Nanobody variants against single-stranded DNA-binding protein

Target, single-stranded DNA-binding protein: MRTVNRHTLLGHVGNIIPLKNALKVNVATNREWQADGERKSATDWVQVTVLDKNQAKWIEENVGQGDLVYVEARISNSSYEKDGEQVYATDVIAQLFNLISKSRAHSQA

Starting nanobody: QLQLVESGGGLVQAGGSMRLSCAASRNTLNDVTGWHRQAPGKQRELVAKIMIDFKEYADSVKGRFTISRDNTKNTVYLQMNSLKVEDTAVYYCAALDGRIMETYWGQGTQVTVSS

Modelled complex:
Amino acid sequence: MRTVNRHTLLGHVGNIIPLKNALKVNVATNREWQADGERKSATDWVQVTVLDKNQAKWIEENVGQGDLVYVEARISNSSYEKDGEQVYATDVIAQLFNLISKSRAHSQA
Amino acid sequence: QLQLVESGGGLVQAGGSMRLSCAASRNTLNDVTGWHRQAPGKQRELVAKIMIDFKEYADSVKGRFTISRDNTKNTVYLQMNSLKVEDTAVYYCAALDGRIMETYWGQGTQVTVSS
């Protein structure tokens, strides 16, 4: 039977963190809702893990802070040992990563 | 493998209009899809691109060209208005697949704008 594991993001890039075997790309999305007659808003940050070497190289060469990106990913739990203890993490692993638009170099004030 | 087929090119007088079509062998909604052009002796340049509903245009065509898509036909369009002789070029459809970072190109269609 076919299964599905898909996470989708359309958001703005924050930090891009190169690691030995991965590139970490933090992506911000915004949400709005109404509560008690007021408009509320919040920003959700998701750290995207890029494992594919070609994607990682392309992103480092073409993507910067503030850029709008579209990401399809899979979510996977992992664990590793640190200082004798098991550490558990939830990874958002990129499958598709597209640059939508470059950010403005500065905003008009 | 993604296949792209352009159509709609030809000869048109300056000031006229023309619509190019790019039919894709699969849905390209999530690809960075667009149009590039290459005039004789010039480098190929981006004209317009679309991803989902985000659009970008080269400065030289803003206000005159419009990119759009029909997802039911897997087709991306370039509406070209107020054409100038400088718009004369071979126009190529392209799609960047962000899964593998490969760009697929069509064969090109000639647009010739006469004065």

The target site spans strand residues L68, Y70, E72 and Q95 through S101, helical residues N54, Q55 and W58, and loop residue R6. Numbering is sequential along each chain, with no antibody scheme. All structures and effects on binding here are computed estimates, presumably reasonable but not measured. Each variant changes the binder, starting from the best design so far.

1. Any binding penalty from F54→L? Yes, a penalty is predicted. In CDR2, F54 rests against target L10 and I100, whereas the leucine variant cannot be placed reliably. The aromatic ring probably covers this hydrophobic patch better, and F54 stays.

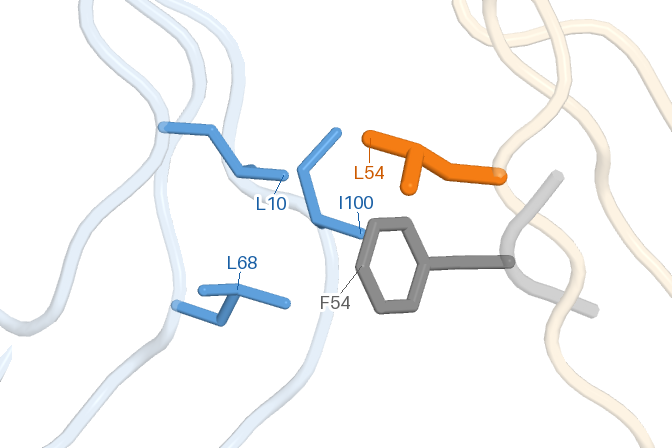
F54→L near target L10, L68 and I100, with the old side chain gray, the new one orange and target residues blue. Each close-up shows one of several predicted models, with close polar atoms joined by dashes; only those that persist from model to model count as bonds in the text.

2. Does the nanobody bind better with N30→R? Yes, far better, by prediction. In CDR1, N30 hydrogen-bonds to target E72; arginine makes this a salt bridge and keeps the backbone hydrogen bond to target N98. The charge pairing seems to outweigh having the target's positive R6 close by. R30 is carried forward.

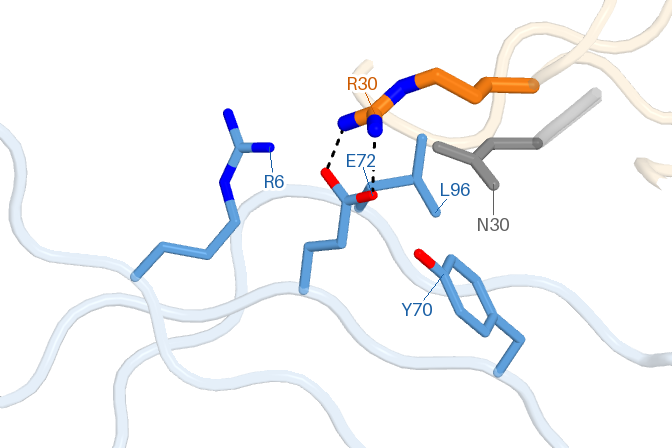
N30→R with target R6, Y70, E72 and L96.

3. Is the effect of G98→Y on affinity positive, negative or null? Strongly negative, as modelled. G98 in CDR3 forms a backbone hydrogen bond to target Q55 and pairs with the backbone of target F97. Tyrosine leaves no dependable complex, perhaps because backbones this close allow no room for a ring. Glycine stays.

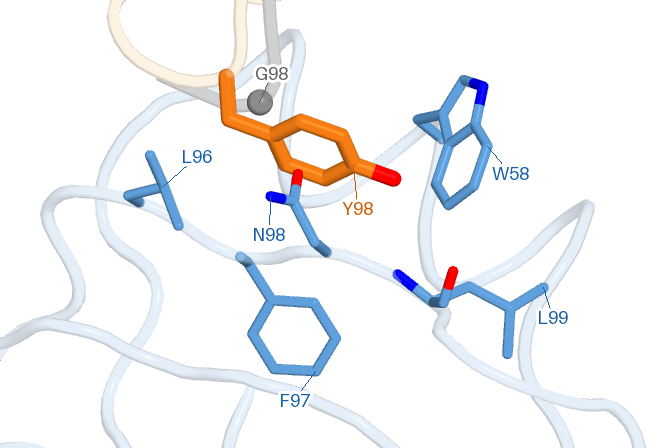
G98→Y laid onto the earlier pose, with target W58 and L96 through L99.

4. Does G98→V raise, lower or preserve binding? It sharply lowers predicted binding. Where glycine bonds to target Q55 and F97, valine yields no trustworthy arrangement. Even a modest branched side chain may crowd the contact or restrict the loop's shape, so it is dropped.

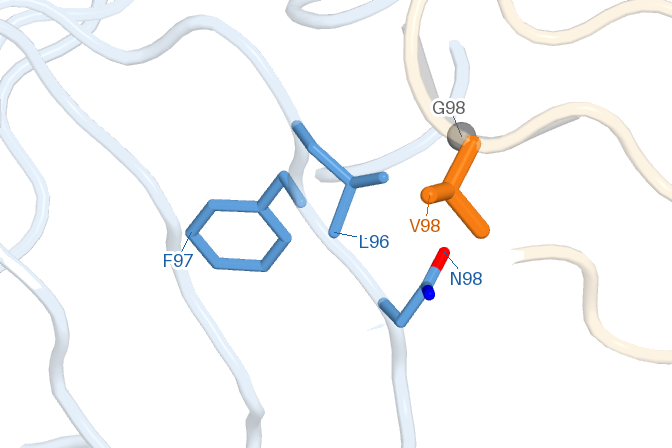
G98→V laid onto the earlier pose, with target L96, F97 and N98.

5. Could M101→T cost the binder some of its grip? Yes, the computed grip loosens greatly. M101 in CDR3 lies against target Q55, W58 and F97, and with threonine the binder's placement becomes uncertain. A short, polar side chain probably cannot span this largely aromatic surface. Methionine remains.

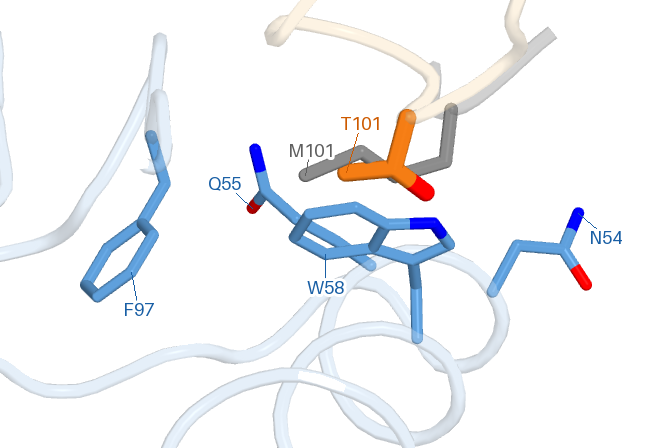
M101→T with target N54, Q55, W58 and F97.

6. Is there a binding penalty for M101→R? Yes, a heavy one is expected. Methionine's fit against target Q55, W58 and F97 gives way to an uncertain complex. Arginine has the reach, but its charge is presumably costly to bury here, and the change is discarded.

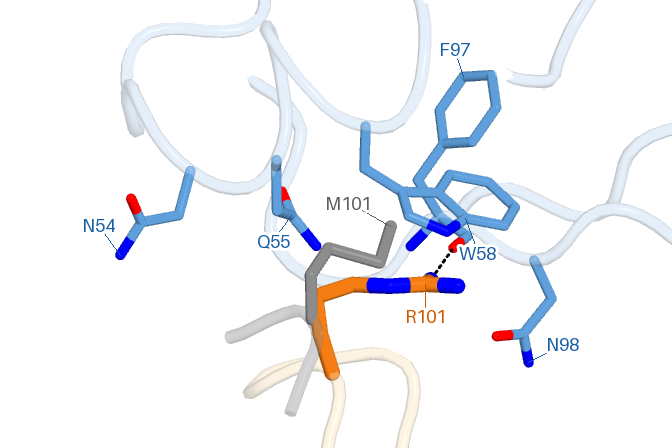
M101→R with target N54, Q55, W58, F97 and N98.

7. Is the target bound better with M51→S? No, far worse in the prediction. M51 in CDR2 nestles against target Y70, N98 and I100, while the serine variant has no reliable placement. Serine is likely too small and polar to cover the target's tyrosine and isoleucine, and it is not kept.

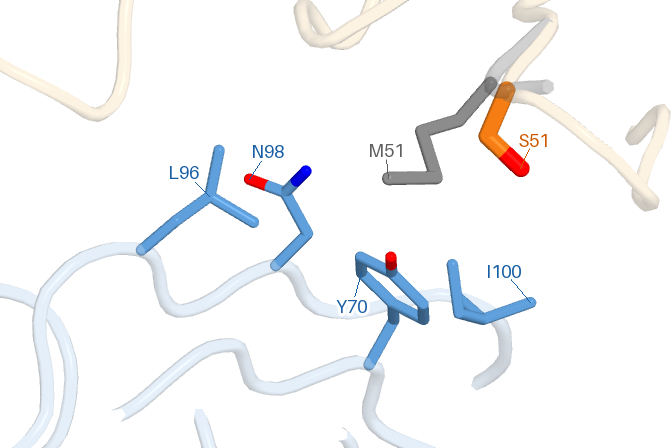
M51→S laid onto the earlier pose, with target Y70, L96, N98 and I100.

8. Is R99→S positive, negative or neutral for affinity? Negative, as computed. In the best design so far, this CDR3 arginine leans on target L96 and makes a backbone hydrogen bond to target Q55. Serine keeps the packing but loses the bond, possibly through a shift in the loop. R99 stays.

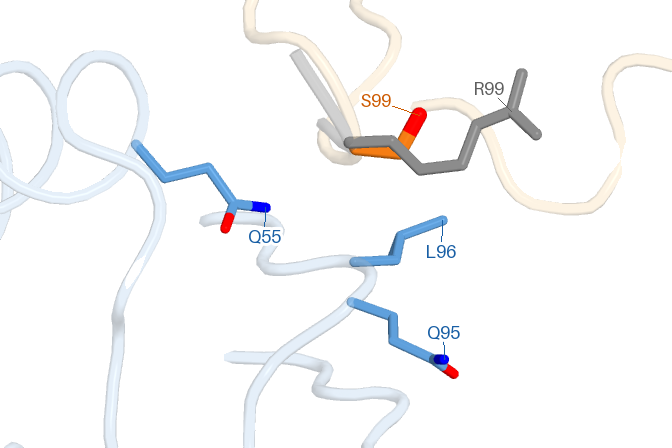
R99→S with target Q55, Q95 and L96.

9. Will G98→N raise, lower or preserve binding? It is predicted to lower it greatly. Glycine's backbone bonds to target Q55 and F97 cannot be confirmed with asparagine, since the complex is uncertain. A polar side chain appears no easier to accommodate than a hydrophobic one, and glycine is retained.

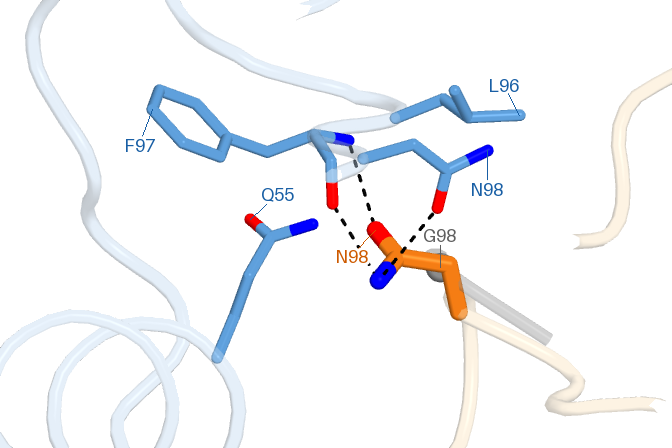
G98→N with target Q55, L96, F97 and N98.

10. Might V32→L cost some grip? Yes, the modelled grip loosens. V32 in CDR1 sits against target N98, while leucine only grazes target N98, L99 and I100. Binder R30 loses its backbone bond to target N98, binder F54 trades target L10 for L68, and binder I100 gains a backbone bond to target N54. The larger side chain may nudge the interface out of position. Valine stays.

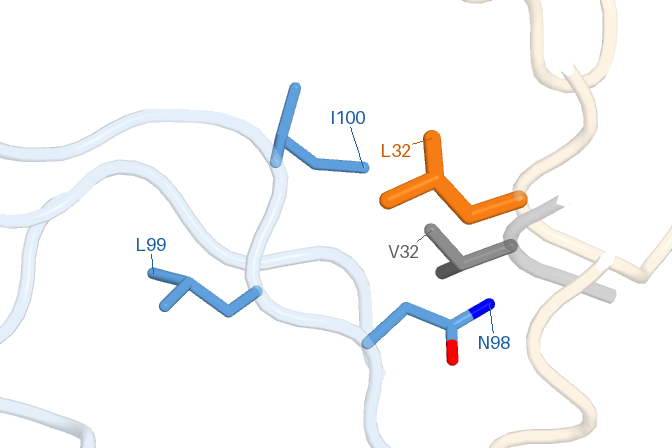
V32→L with target N98, L99 and I100.

11. Any binding penalty from I100→T? None; the prediction is a bonus. This CDR3 residue only brushes target N54, whether isoleucine or threonine, so the contacts do not explain the gain. T100 joins R30 in the best design so far.

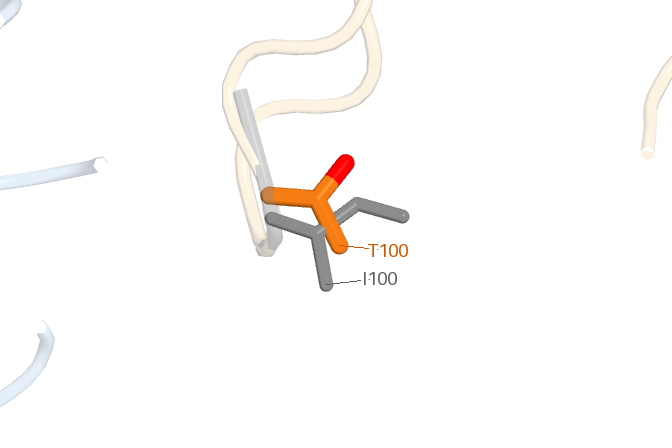
I100→T, with no target residue near enough to draw.

12. Does the nanobody bind better with M101→F? No, predicted binding is far worse. Methionine fits against target Q55, W58 and F97, but phenylalanine gives no convincing complex. Taken with threonine and arginine, this suggests that the spot needs a flexible, unbranched shape as well as hydrophobicity. M101 stays.

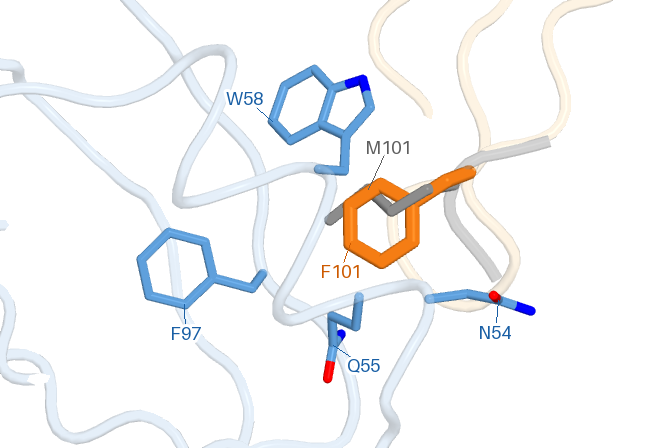
M101→F with target N54, Q55, W58 and F97.

13. Is the effect of E56→W on affinity positive, negative or null? Roughly null, as computed. E56 in CDR2 skims target I100 and S101, and tryptophan finds no lasting contact. Little seems to be lost or gained at this edge of the site, and E56 remains.

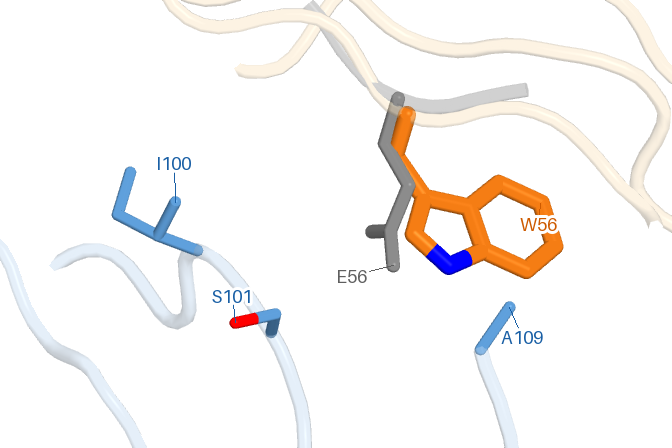
E56→W with target I100, S101 and A109.

14. Does G98→W raise, lower or preserve binding? It lowers modelled binding steeply. Tryptophan meets target Q95 and L96, but glycine's backbone bonds to target Q55 and F97 disappear. Binder R99 also loses target L96, and binder M101 loses target F97. The bulky ring apparently props CDR3 away from the strand, and it is dropped.

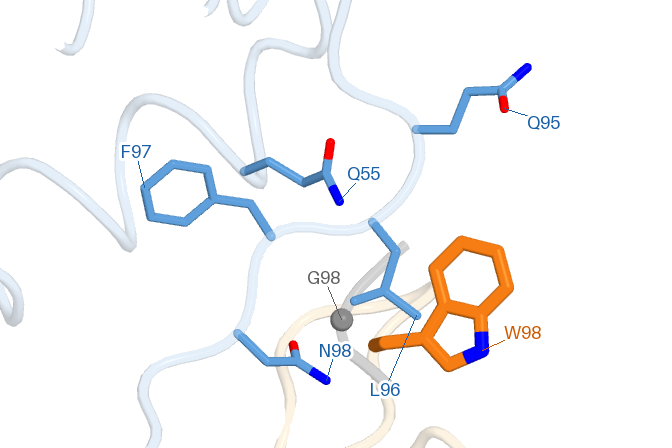
G98→W with target Q55 and Q95 through N98.

15. Could L96→F cost the binder some grip? No, the predicted grip tightens. Both side chains at this CDR3 position lie against target W58. With phenylalanine, binder G98 and T100 gain backbone hydrogen bonds to target N98 and N54, respectively, and binder F54 reaches target L68. Contact between aromatic rings may seat the loop better. F96 is carried forward.

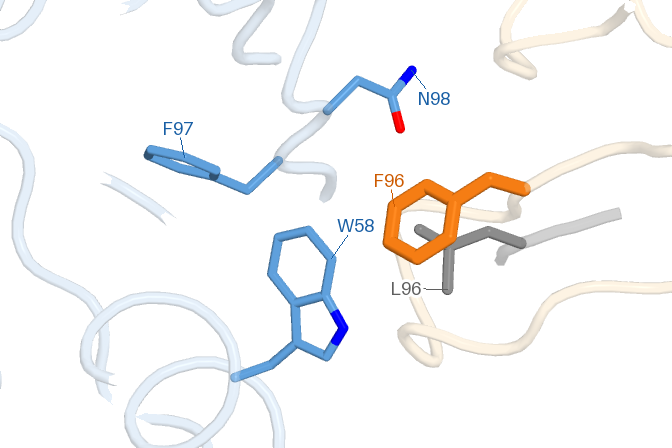
L96→F with target W58, F97 and N98.

16. Does M51→F carry a binding penalty? No, it brings a computed gain. Phenylalanine keeps methionine's contacts with target Y70 and I100 but not N98, and binder I52 loses touch with target Y70. Those losses do not explain an improvement, though a broad ring may fit the remaining partners better. F51 is kept.

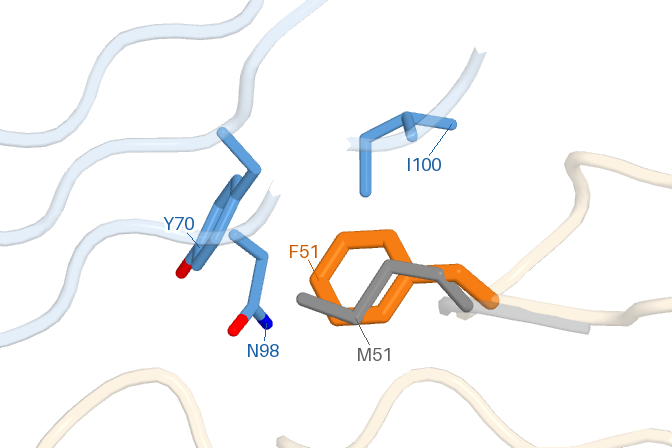
M51→F with target Y70, N98 and I100.

17. Is binding better with G98→E? No, it is expected to be far worse. Glycine now makes backbone bonds to target Q55, F97 and N98, whereas glutamate leaves the binder's position unresolved. Crowding is again a likely cause, perhaps with a buried charge adding to the cost. G98 stays.

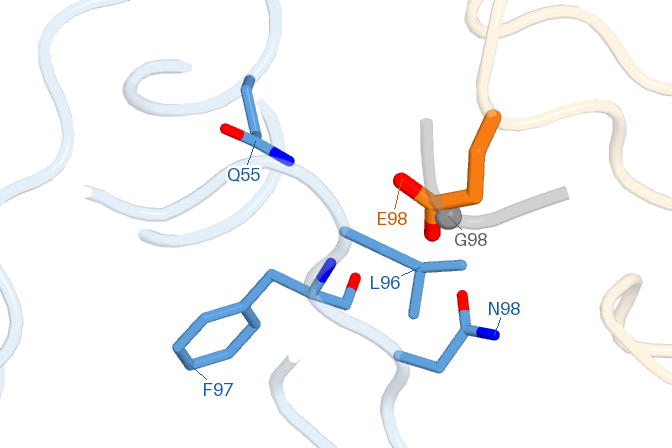
G98→E with target Q55, L96, F97 and N98.

18. Is V32→G positive, negative or neutral for affinity? Strongly negative, by prediction. Valine's contact with target N98 dwindles to a light touch. Binder F51 and F96 pick up that residue and binder I52 regains target Y70, while binder F54 loses target S101. The new contacts apparently cannot make up for the missing side chain, and valine is retained.

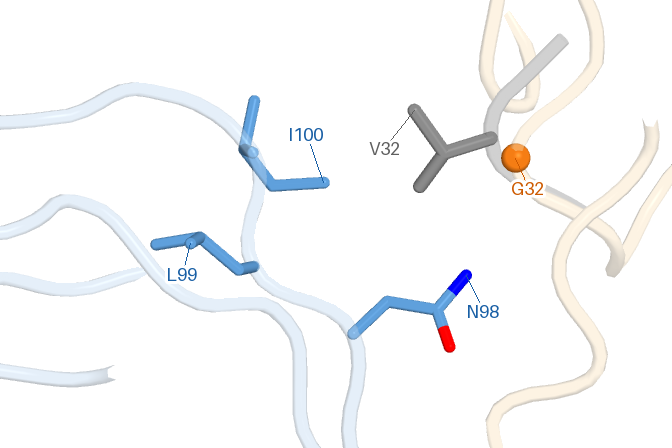
V32→G with target N98, L99 and I100.

19. Will F51→L raise, lower or preserve binding? It lowers predicted binding. Leucine still contacts target Y70 and I100; binder R30 and I52 gain packing against target E72 and Y70, respectively, while binder F54 loses target S101. The contacts alone do not settle why, but leucine may fill the patch less fully than a ring. F51 stays.

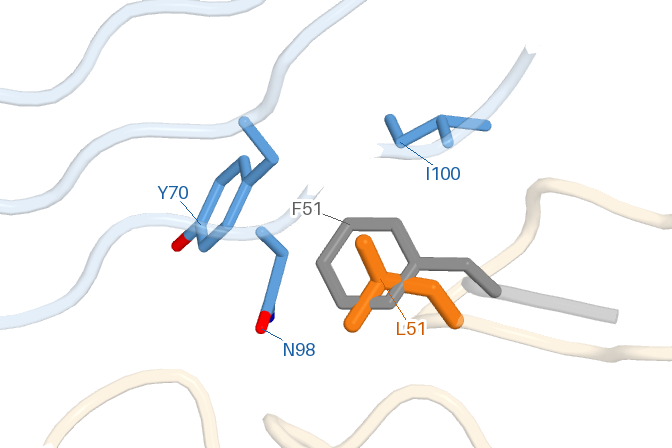
F51→L with target Y70, N98 and I100.

The best design overall carries N30→R/M51→F/L96→F/I100→T and is predicted to bind far better than the start.

Its sequence: QLQLVESGGGLVQAGGSMRLSCAASRNTLRDVTGWHRQAPGKQRELVAKIFIDFKEYADSVKGRFTISRDNTKNTVYLQMNSLKVEDTAVYYCAAFDGRTMETYWGQGTQVTVSS

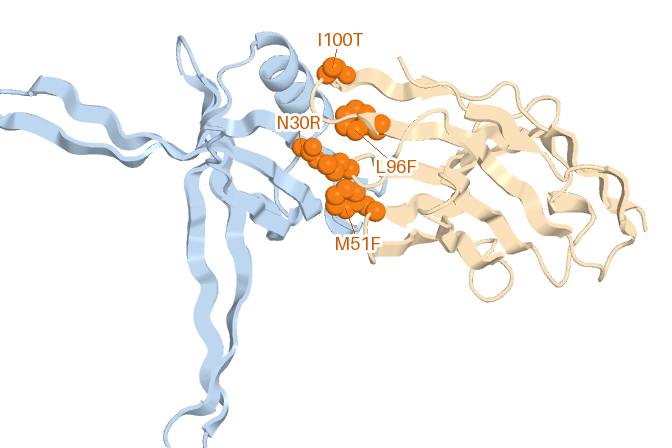
The whole final complex, with the target pale blue, the binder pale orange and side chains that differ from the start as orange spheres.

Against this target, the predictions favor a CDR3 that lies backbone to backbone with target F97. That calls for glycine at binder position 98, where aromatic, branched, polar and acidic replacements all fare far worse. Nearby, they favor the binder's aromatic F96 and flexible M101 against target W58, arginine over serine at 99, and threonine over isoleucine at 100.

In CDR2, they favor phenylalanine over leucine at both 51 and 54, covering the hydrophobic surface of target L68, Y70 and I100, while binder position 56 tolerates tryptophan without benefit. In CDR1, they favor arginine at 30 to pair with target E72, and a compact valine at 32 against target N98. The binder changes to avoid are adding a side chain at 98, putting a short, charged or aromatic residue at 101, placing a small polar one at 51, and enlarging or removing the side chain at 32.